Mutations at the interface of a nanobody with proteasome chaperone 3

The target is proteasome chaperone 3 from Cyberlindnera fabianii: MSLNATKTITEVLQGREISVQSVDFADKHLLFVRVDGEADTTFDVKAPDANTMLQLQLGGQSAAEDFTCEKTCLIGQNTNLKLGIAVNQIAKVLYTNSESRNLVISISSKLFASPSSGNEFETLVDLLQLVKRVIT

The starting nanobody, numbered sequentially and not by an antibody scheme, is: EVQLVESGGGLVQAGESLRLSCAASGSISSNAVMGWYRQPPGKQREGVAAIFRRGRIFYAESVKGRFAISKANAKNTVYLQMNSLRPEDTAVYYCKVIENFEEYWGQGTQVTVSS

The predicted pose of the binder on its target:
């Protein structure tokens, strides 16, 4: 059993403690997005095909703007559309940078349960910045 | 900061081969994505081939089996071997490197394939 690279960043975003943990396996990349230490929904994300990978790297309008990842909910309920959008955006960030492996993303549905004053869009933007930092 | 210099372009006849080189200045990690893109006359830039982290390679369907991408990490250089060239391969070829969400482009090298 080889040791895997692990990095975690924790921040208070929109009034909640959010942590992003990245675990680097040879054949998969695991991400945990926790709110107050919890993540309740896990998706398996399939790596894009060659045409999509090349188009994402161009930075142009078409494939990158239309990117929708192929995902399967492994744990939790696949009824929260906002989580699906967040997973899609995380996958897009990873695959436009250097990722070529399948992903496993465990994420908290509490990200978008909004007792705080924050905009859900602002929460997503802040989360994506944390993801970029953790994989740097 | 990374600067990219392409070389190896030129005028050739259909069916001939060319080898493009792209030398990178500065520090590039083994995790960088390195690739080749091209812009045919009057068309948008399109992906040709790329090498990802851990050596995974992607090709555009139109060049698969004819072109081969490779890299020499010790020289910070990526290559594109272009065999069985066709007039439709005529384009400016650009080298690209992506590292830590920063992208770097070369100036381009002209490849012209005459029938």
């Amino acid at each position: 059993m080889s040791l895997n690279a692990t990095k975690t960043i924790t921040e208070v975003l929109q009034g909640r403690e959010i942590s992003v943990q990245s675990v680097d396996f040879a054949d998969k990349h695991l991400l945990f997005v926790r709110v107050d230490g919890e993540a309740d929904t896990t998706f398996d994300v399939k790596a894009p095909d060659a045409n999509t990978m090349l188009q994402l790297q161009l930075g142009g309008q078409s494939a990158a703007e239309d990117f929708t990842c192929e995902k399967t909910c492994l744990i939790g309920q696949n009824t929260n559309l906002k989580l699906g959008i967040a997973v899609n955006q995380i996958a897009k960030v990873l695959y436009t940078n250097s990722e070529s492996r399948n992903l496993v993303i465990s994420i908290s549905s509490k990200l978008f349960a909004s007792p705080s004053s924050g905009n859900e869009f602002e929460t997503l933007v802040d989360l994506l910045q944390l993801v970029k930092r953790v994989i740097t | 900061e990374v600067q990219l210099v392409e070389s190896g372009g030129g005028l050739v006849q259909a069916g001939e081969s060319l080898r493009l080189s792209c030398a990178a200045s500065g520090s590039i990690s083994s995790n960088a994505v390195m690739g080749w893109y091209r812009q045919p006359p009057g068309k948008q830039r399109e992906g040709v081939a790329a090498i990802f982290r851990r050596g995974r390679i992607f090709y555009a369907e139109s060049v698969k089996g004819r072109f081969a991408i490779s890299k020499a990490n010790a020289k910070n250089t990526v290559y594109l071997q272009m065999n069985s060239l066709r007039p439709e391969d005529t384009a400016v070829y650009y080298c690209k490197v992506i590292e830590n969400f920063e992208e770097y482009w070369g100036q381009g090298t002209q490849v012209t394939v005459s029938s």

All structures and effects described here are computed, not measured by experiment.

The first candidate carries F52Y+R54Y+F58K+E102L. In the binder's CDR2, F52 lies against target M53, Q57 and S98 to S100, R54 forms a salt bridge with target D24, and F58 covers target A50, M53, L54 and S100. E102 in CDR3 has no stable contact. The candidate ranks far worse than the start and cannot be placed reliably on the target. Putting lysine against a hydrophobic helical surface is a plausible cost, although no mutation is isolated.

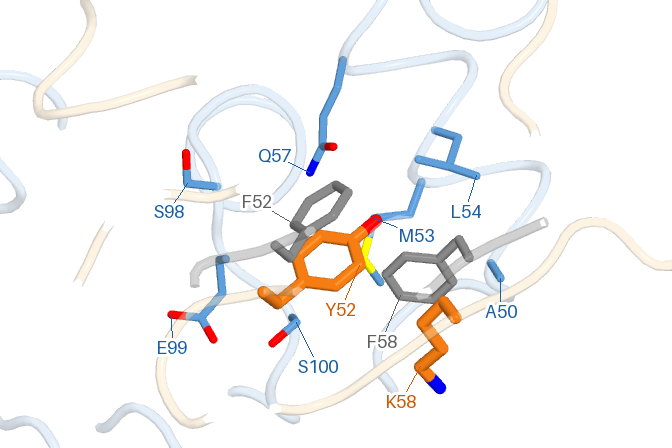
F52Y+F58K beside target M53, L54, Q57 and S100, with old side chains gray, new ones orange and target residues blue. Only one of the repeated predictions is pictured each time, with dashes for its possible hydrogen bonds; only those that persist from model to model count as bonds in the text.

R53L+K96W+N100F is also made on the starting design. Binder R53 sits near the like-charged target R101, K96 hydrogen-bonds to the backbone of target Q57, and N100 grazes target N97 and T136. The combination is predicted to be severely damaging. No dependable complex emerges, perhaps because a bulky tryptophan cannot reproduce the lysine's backbone bond.

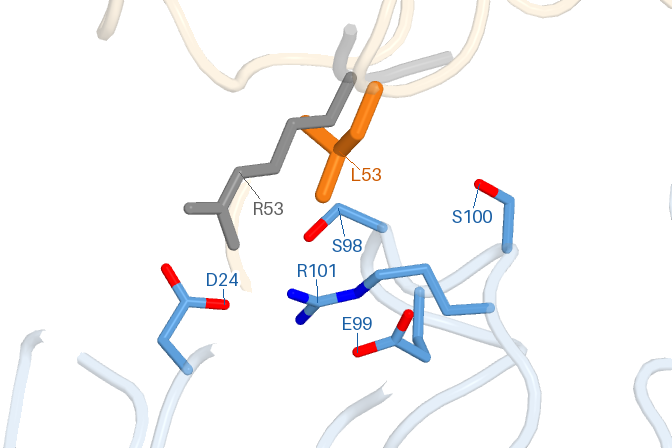
R53L overlaid on the earlier pose, near target D24 and R101.

F52H alone alters the ring that rests on target M53, Q57 and S98 to S100. It is predicted to be tolerated, with no real gain, and is not kept. The histidine still contacts target M53 and S100 and hydrogen-bonds to Q57, whose backbone gains a bond from binder Y37. Polar contacts appear to compensate for reduced packing.

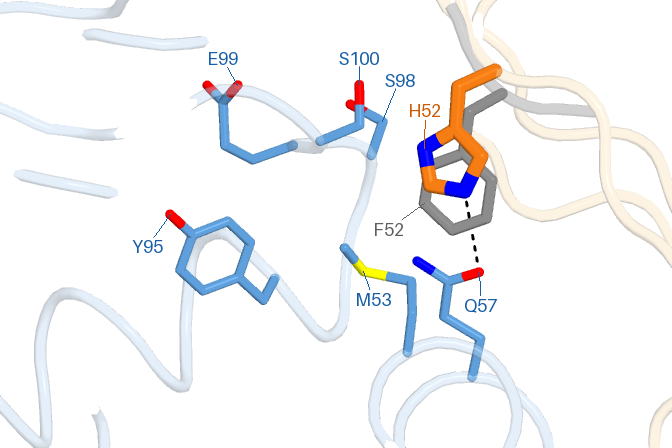
F52H among target M53, Q57 and S100.

F52Y+R53K+F58L+F101L revisits three of these CDR2 positions and adds binder F101, which lies against target V93, N97, K132 and I135 and bonds to N97 through its backbone. This candidate underperforms the start in silico. Y52 gains a hydrogen bond to target Q57, but K53 finds no lasting partner, binder L58 reaches only target A50 and M53, and L101 loses target V93 and I135 while gaining T136. Lost hydrophobic packing may outweigh the new bond.

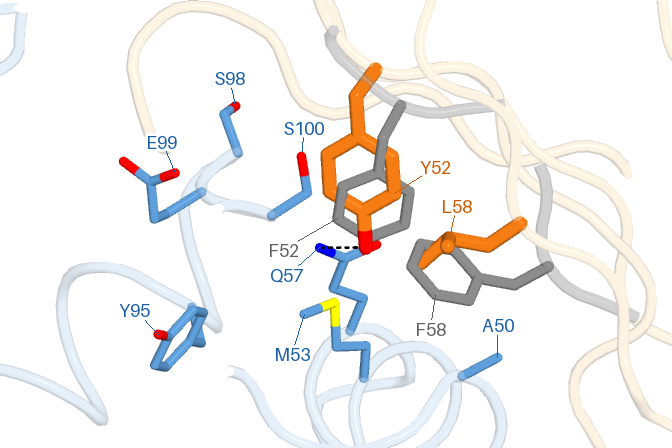
F52Y+F58L with target A50, M53, Q57 and S100.

R53H replaces only the binder arginine that lies close to target R101. It ranks better and becomes the running best. Since the histidine merely brushes target S98, the gain probably comes from relieving repulsion between the two arginines.

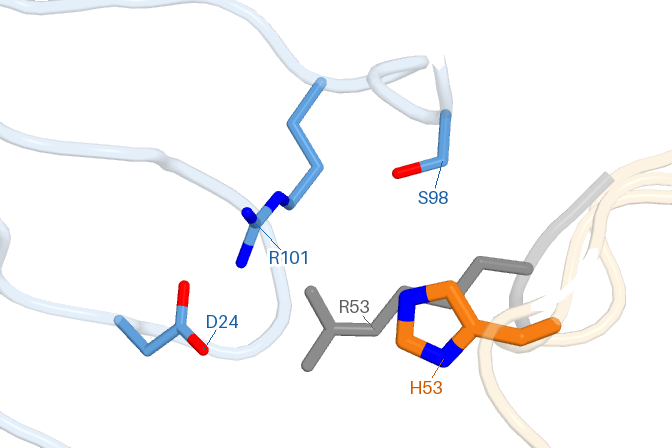
R53H near target D24, S98 and R101.

On this background, V33P+A50R+F52L changes binder V33, which contacts target S98, binder A50, which just reaches target L54, and the F52 ring over target M53 and S98 to S100. The set is predicted to weaken binding greatly, and its placement becomes uncertain. Proline may distort CDR1, arginine may crowd the target helix, or leucine may substitute poorly for a flat ring.

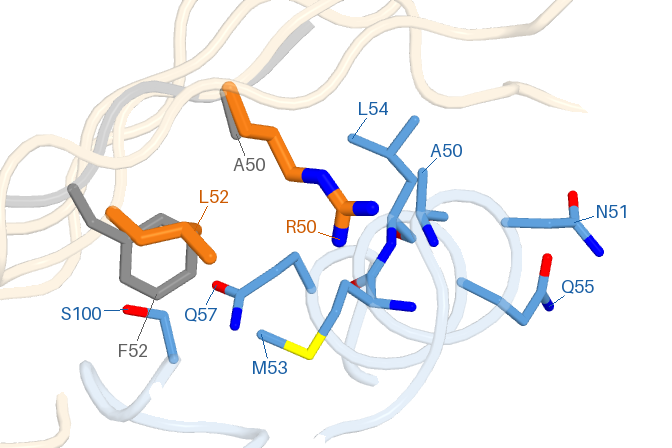
A50R+F52L overlaid on the earlier pose, beside target M53, L54 and Q57.

F101L is next tested alone, replacing the CDR3 ring that covers target V93, N97, K132 and I135. It ranks worse than the running best. Leucine loses target V93 and the backbone bond to N97. Nearby, binder I98 loses target Q57 and N97, and binder N100 loses target T136. The larger side chain therefore seems to help seat the surrounding loop in this background.

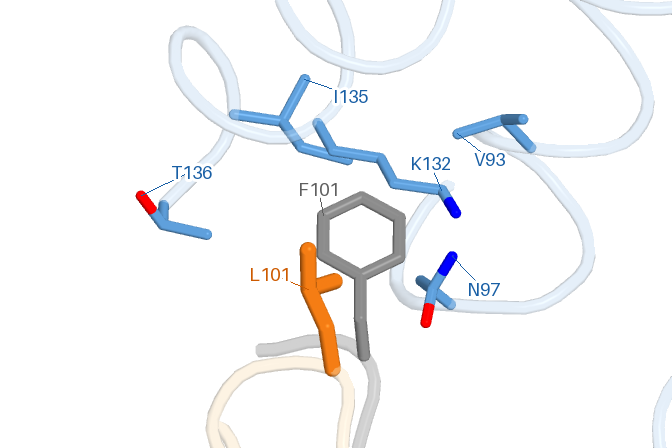
F101L against target V93, N97, K132 and I135.

E103H changes a CDR3 glutamate in marginal contact with target Q57 and G59. The ranking is essentially unchanged, and the running best stands. H103 hydrogen-bonds to target N97, but binder F101 gives up its bond to that residue and binder N100 leaves target T136, which suggests an even exchange.

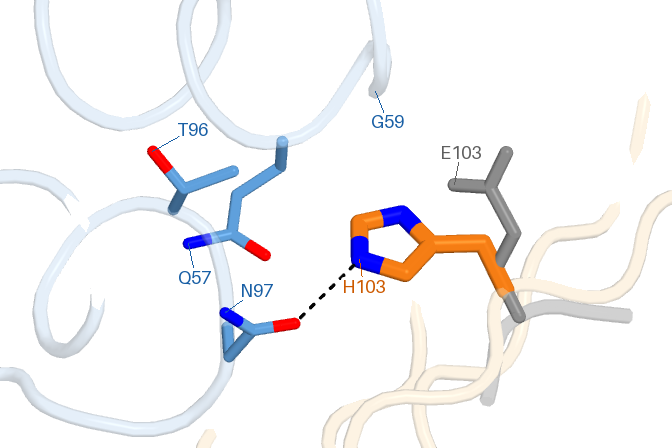
E103H with target Q57, G59, T96 and N97.

F52K+R54Y+K96R+E103R alters the ring on target M53, the salt bridge to target D24, the lysine bonded to target Q57 and the lightly engaged glutamate. It underperforms by a wide margin in silico, with no credible binding geometry. A charge at the packed position 52 and a larger head group at 96 are both possible causes.

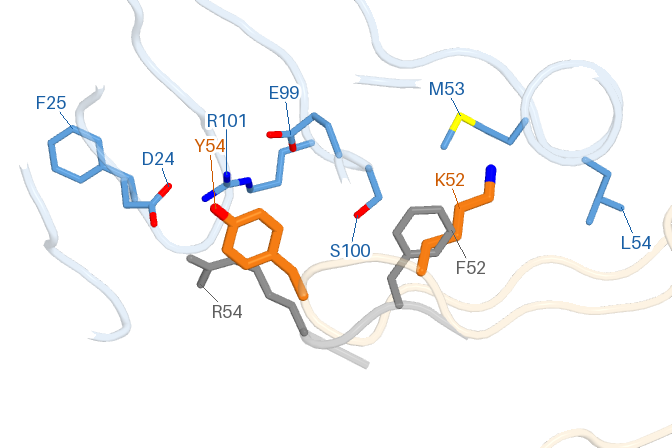
F52K+R54Y overlaid on the earlier pose, near target D24, M53 and R101.

K96T isolates the binder lysine that lies along target Q57 and bonds to its backbone. This single mutation is predicted to be highly damaging, and the nanobody no longer adopts a well-defined position. Threonine is presumably too short to reach the backbone, whereas lysine carries a charged hydrogen-bond donor on a long, flexible stem.

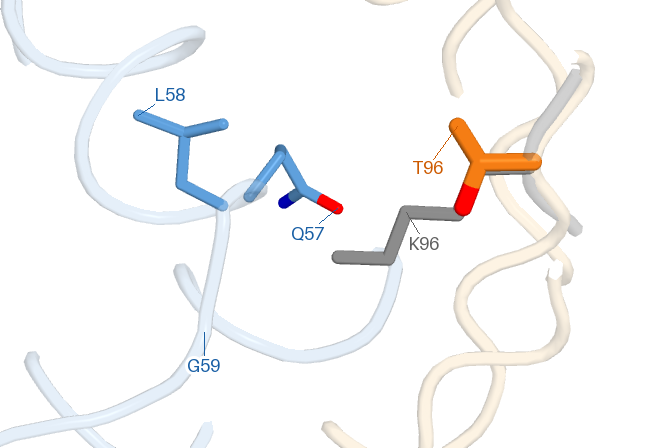
K96T overlaid on the earlier pose, facing target Q57, L58 and G59.

F52Y+R56K+E103H joins two earlier mutations, at the ring on target M53 and the glutamate near target Q57, to a change at binder R56, which bonds to the backbone of target S100. The candidate outperforms the running best in silico, and all three mutations are carried forward. Y52 hydrogen-bonds to target Q57 while resting on S98 and S100, K56 lies against target S100, and H103 contacts target T96 and bonds to N97. Binder N100 again loses target T136. The new polar contacts may act together, since E103H alone makes no clear difference.

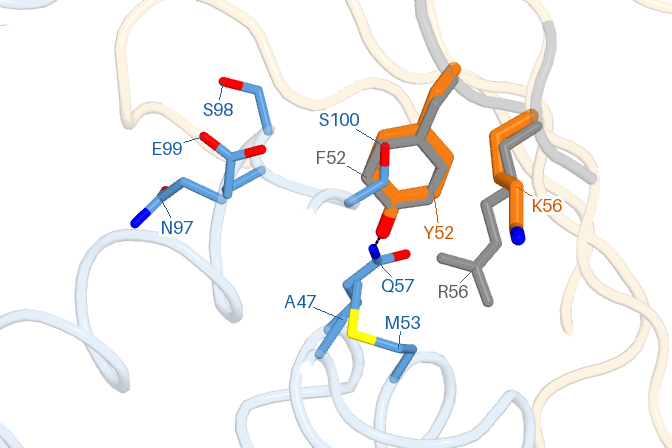
F52Y+R56K with target M53, Q57, S98 and S100.

H53K+R54Y+F58A+F101L follows. At this stage binder H53 has no stable partner, R54 pairs with target D24 but also lies against the like-charged R101, F58 covers target A50, M53 and S100, and F101 occupies the patch around target I135. The combination is predicted to strengthen binding and becomes the running best.

K53 takes over the salt bridge to target D24, while Y54 spreads across target N4, D24, F25 and A26 and hydrogen-bonds to D24. Binder A58 retains only target A50, and L101 contacts target N97, K132, I135 and T136. Elsewhere, Y52 settles against target Q57, K56 bonds to the backbone of target S100, and the backbone of binder E61 bonds to target N51. As F101L alone ranks worse, the gains around target D24 plausibly offset the smaller side chains. Context evidently matters, because lysine at 53 forms no salt bridge in the earlier candidate that retains R54.

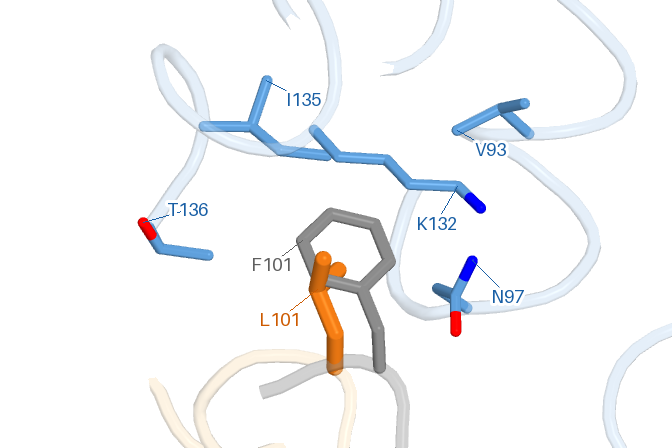
F101L beside target N97, K132, I135 and T136.

K56R restores arginine where binder K56 touches target S100 and bonds to its backbone. The candidate ranks about level with the running best and is not adopted. Arginine also bonds to target S100 and leans on R101, so either long basic residue appears to serve.

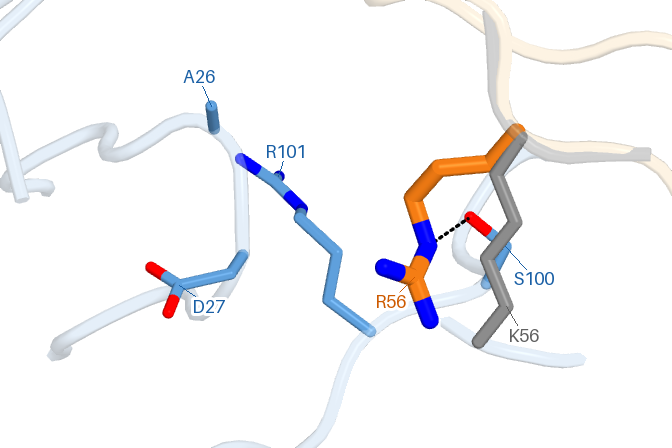
K56R next to target S100 and R101.

Y54H+I98S+N100T+L101T changes the tyrosine on target N4 and D24 to A26, along with three CDR3 residues. Of these, I98 contacts target Q57 and N97, N100 grazes target T136, and L101 covers the patch around target I135. The result ranks far worse. H54 turns to target R101, binder S98 hydrogen-bonds to target Q57, and T101 scarcely reaches target N97. Although binder A58 gains target L54, hydrogen bonds from binder Y52, E61 and K96 to target Q57, N51 and L58, respectively, disappear. Smaller polar side chains probably cannot replace the packing in both loops.

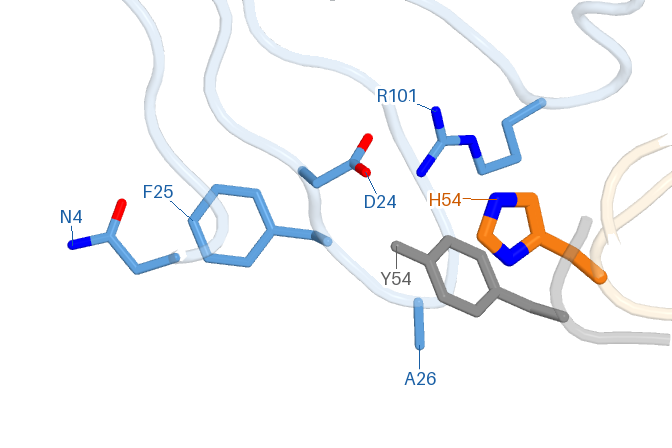
Y54H with target N4, D24, F25, A26 and R101.

M34Y+K56R+E102T combines the exchange beside target S100 with mutations at two binder positions that lack stable contacts. It is predicted to be tolerated but brings no advantage, so the running best is retained. R56 again meets target S100 and R101, while Y34 and T102 remain unengaged, which likely explains their lack of effect.

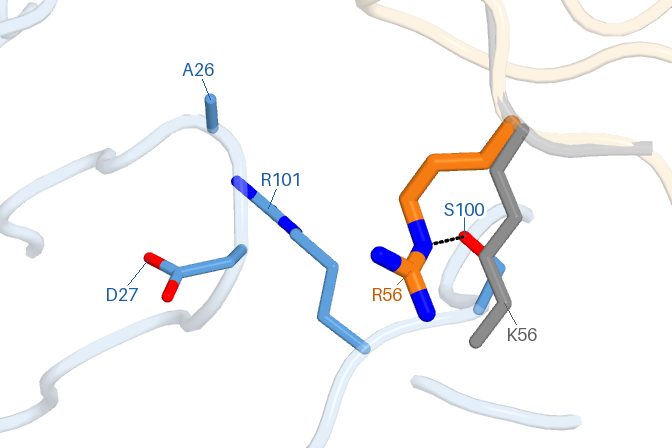
K56R near target A26, D27, S100 and R101.

Y54D+Y59D+I98M+L101S replaces the binder residues packed around target D24, Q57 and I135, together with Y59, which skims target A50, N51 and L54. Binding is predicted to weaken sharply. D54 keeps only glancing contacts and may be repelled by target D24, while D59 remains peripheral. M98 lies against target Q57 and S98. Binder S101 trades its packing for a hydrogen bond to target N97, and H103 loses its own bond there. Once more, a new hydrogen bond seems insufficient to repay lost packing.

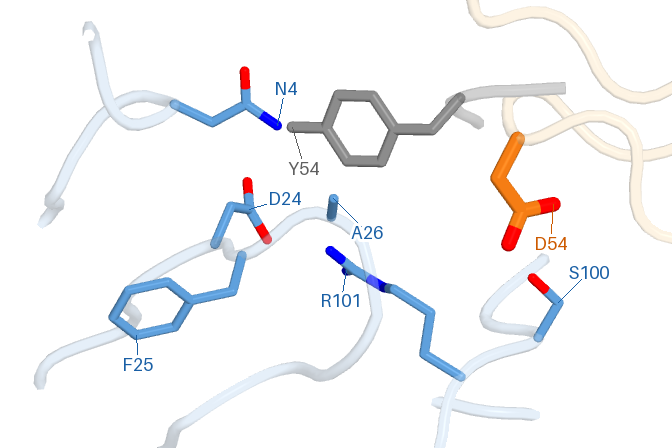
Y54D among target N4, D24, F25, A26 and R101.

The best design overall is thus the start with F52Y+R53K+R54Y+R56K+F58A+F101L+E103H. It ranks far better than the starting nanobody, and its interface is predicted with confidence. Its sequence is: EVQLVESGGGLVQAGESLRLSCAASGSISSNAVMGWYRQPPGKQREGVAAIYKYGKIAYAESVKGRFAISKANAKNTVYLQMNSLRPEDTAVYYCKVIENLEHYWGQGTQVTVSS

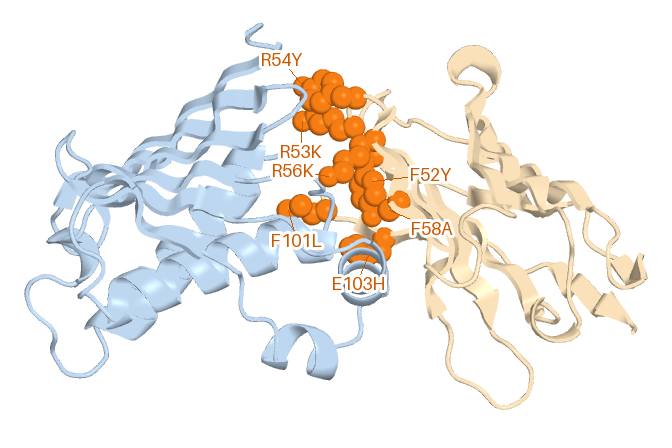
The final complex, with the target pale blue, the binder pale orange and side chains that differ from the start as orange spheres.

The predictions favor a binder that holds the target helix at Q57 and L58. The clearest requirement is binder K96, whose long side chain bonds to the backbone there, while framework Y37, R45 and W105 pack around target L58. Binder position 52 suits a ring, with tyrosine or histidine adding a bond to target Q57. Around target D24, the favored arrangement is a lysine at 53 for the salt bridge and a tyrosine at 54 lying across the strand, although these are only tested alongside other mutations. Position 56 accepts lysine or arginine beside target S100, and 58 can be as small as alanine in the final context.

In CDR3, the predictions favor hydrophobic side chains at 98 and 101, against target Q57, N97, K132 and I135. Leucine suffices at 101, but phenylalanine ranks better in the only direct comparison. Histidine at 103 offers a bond to target N97, though it is neutral on its own. The predictions argue most directly against shortening K96 and against an arginine at 53 facing target R101. With less certainty, because the evidence comes from combined mutations, they also disfavor non-aromatic residues at 52, an acid at 54, charges at binder 50 or 58, and small polar residues at 98 or 101.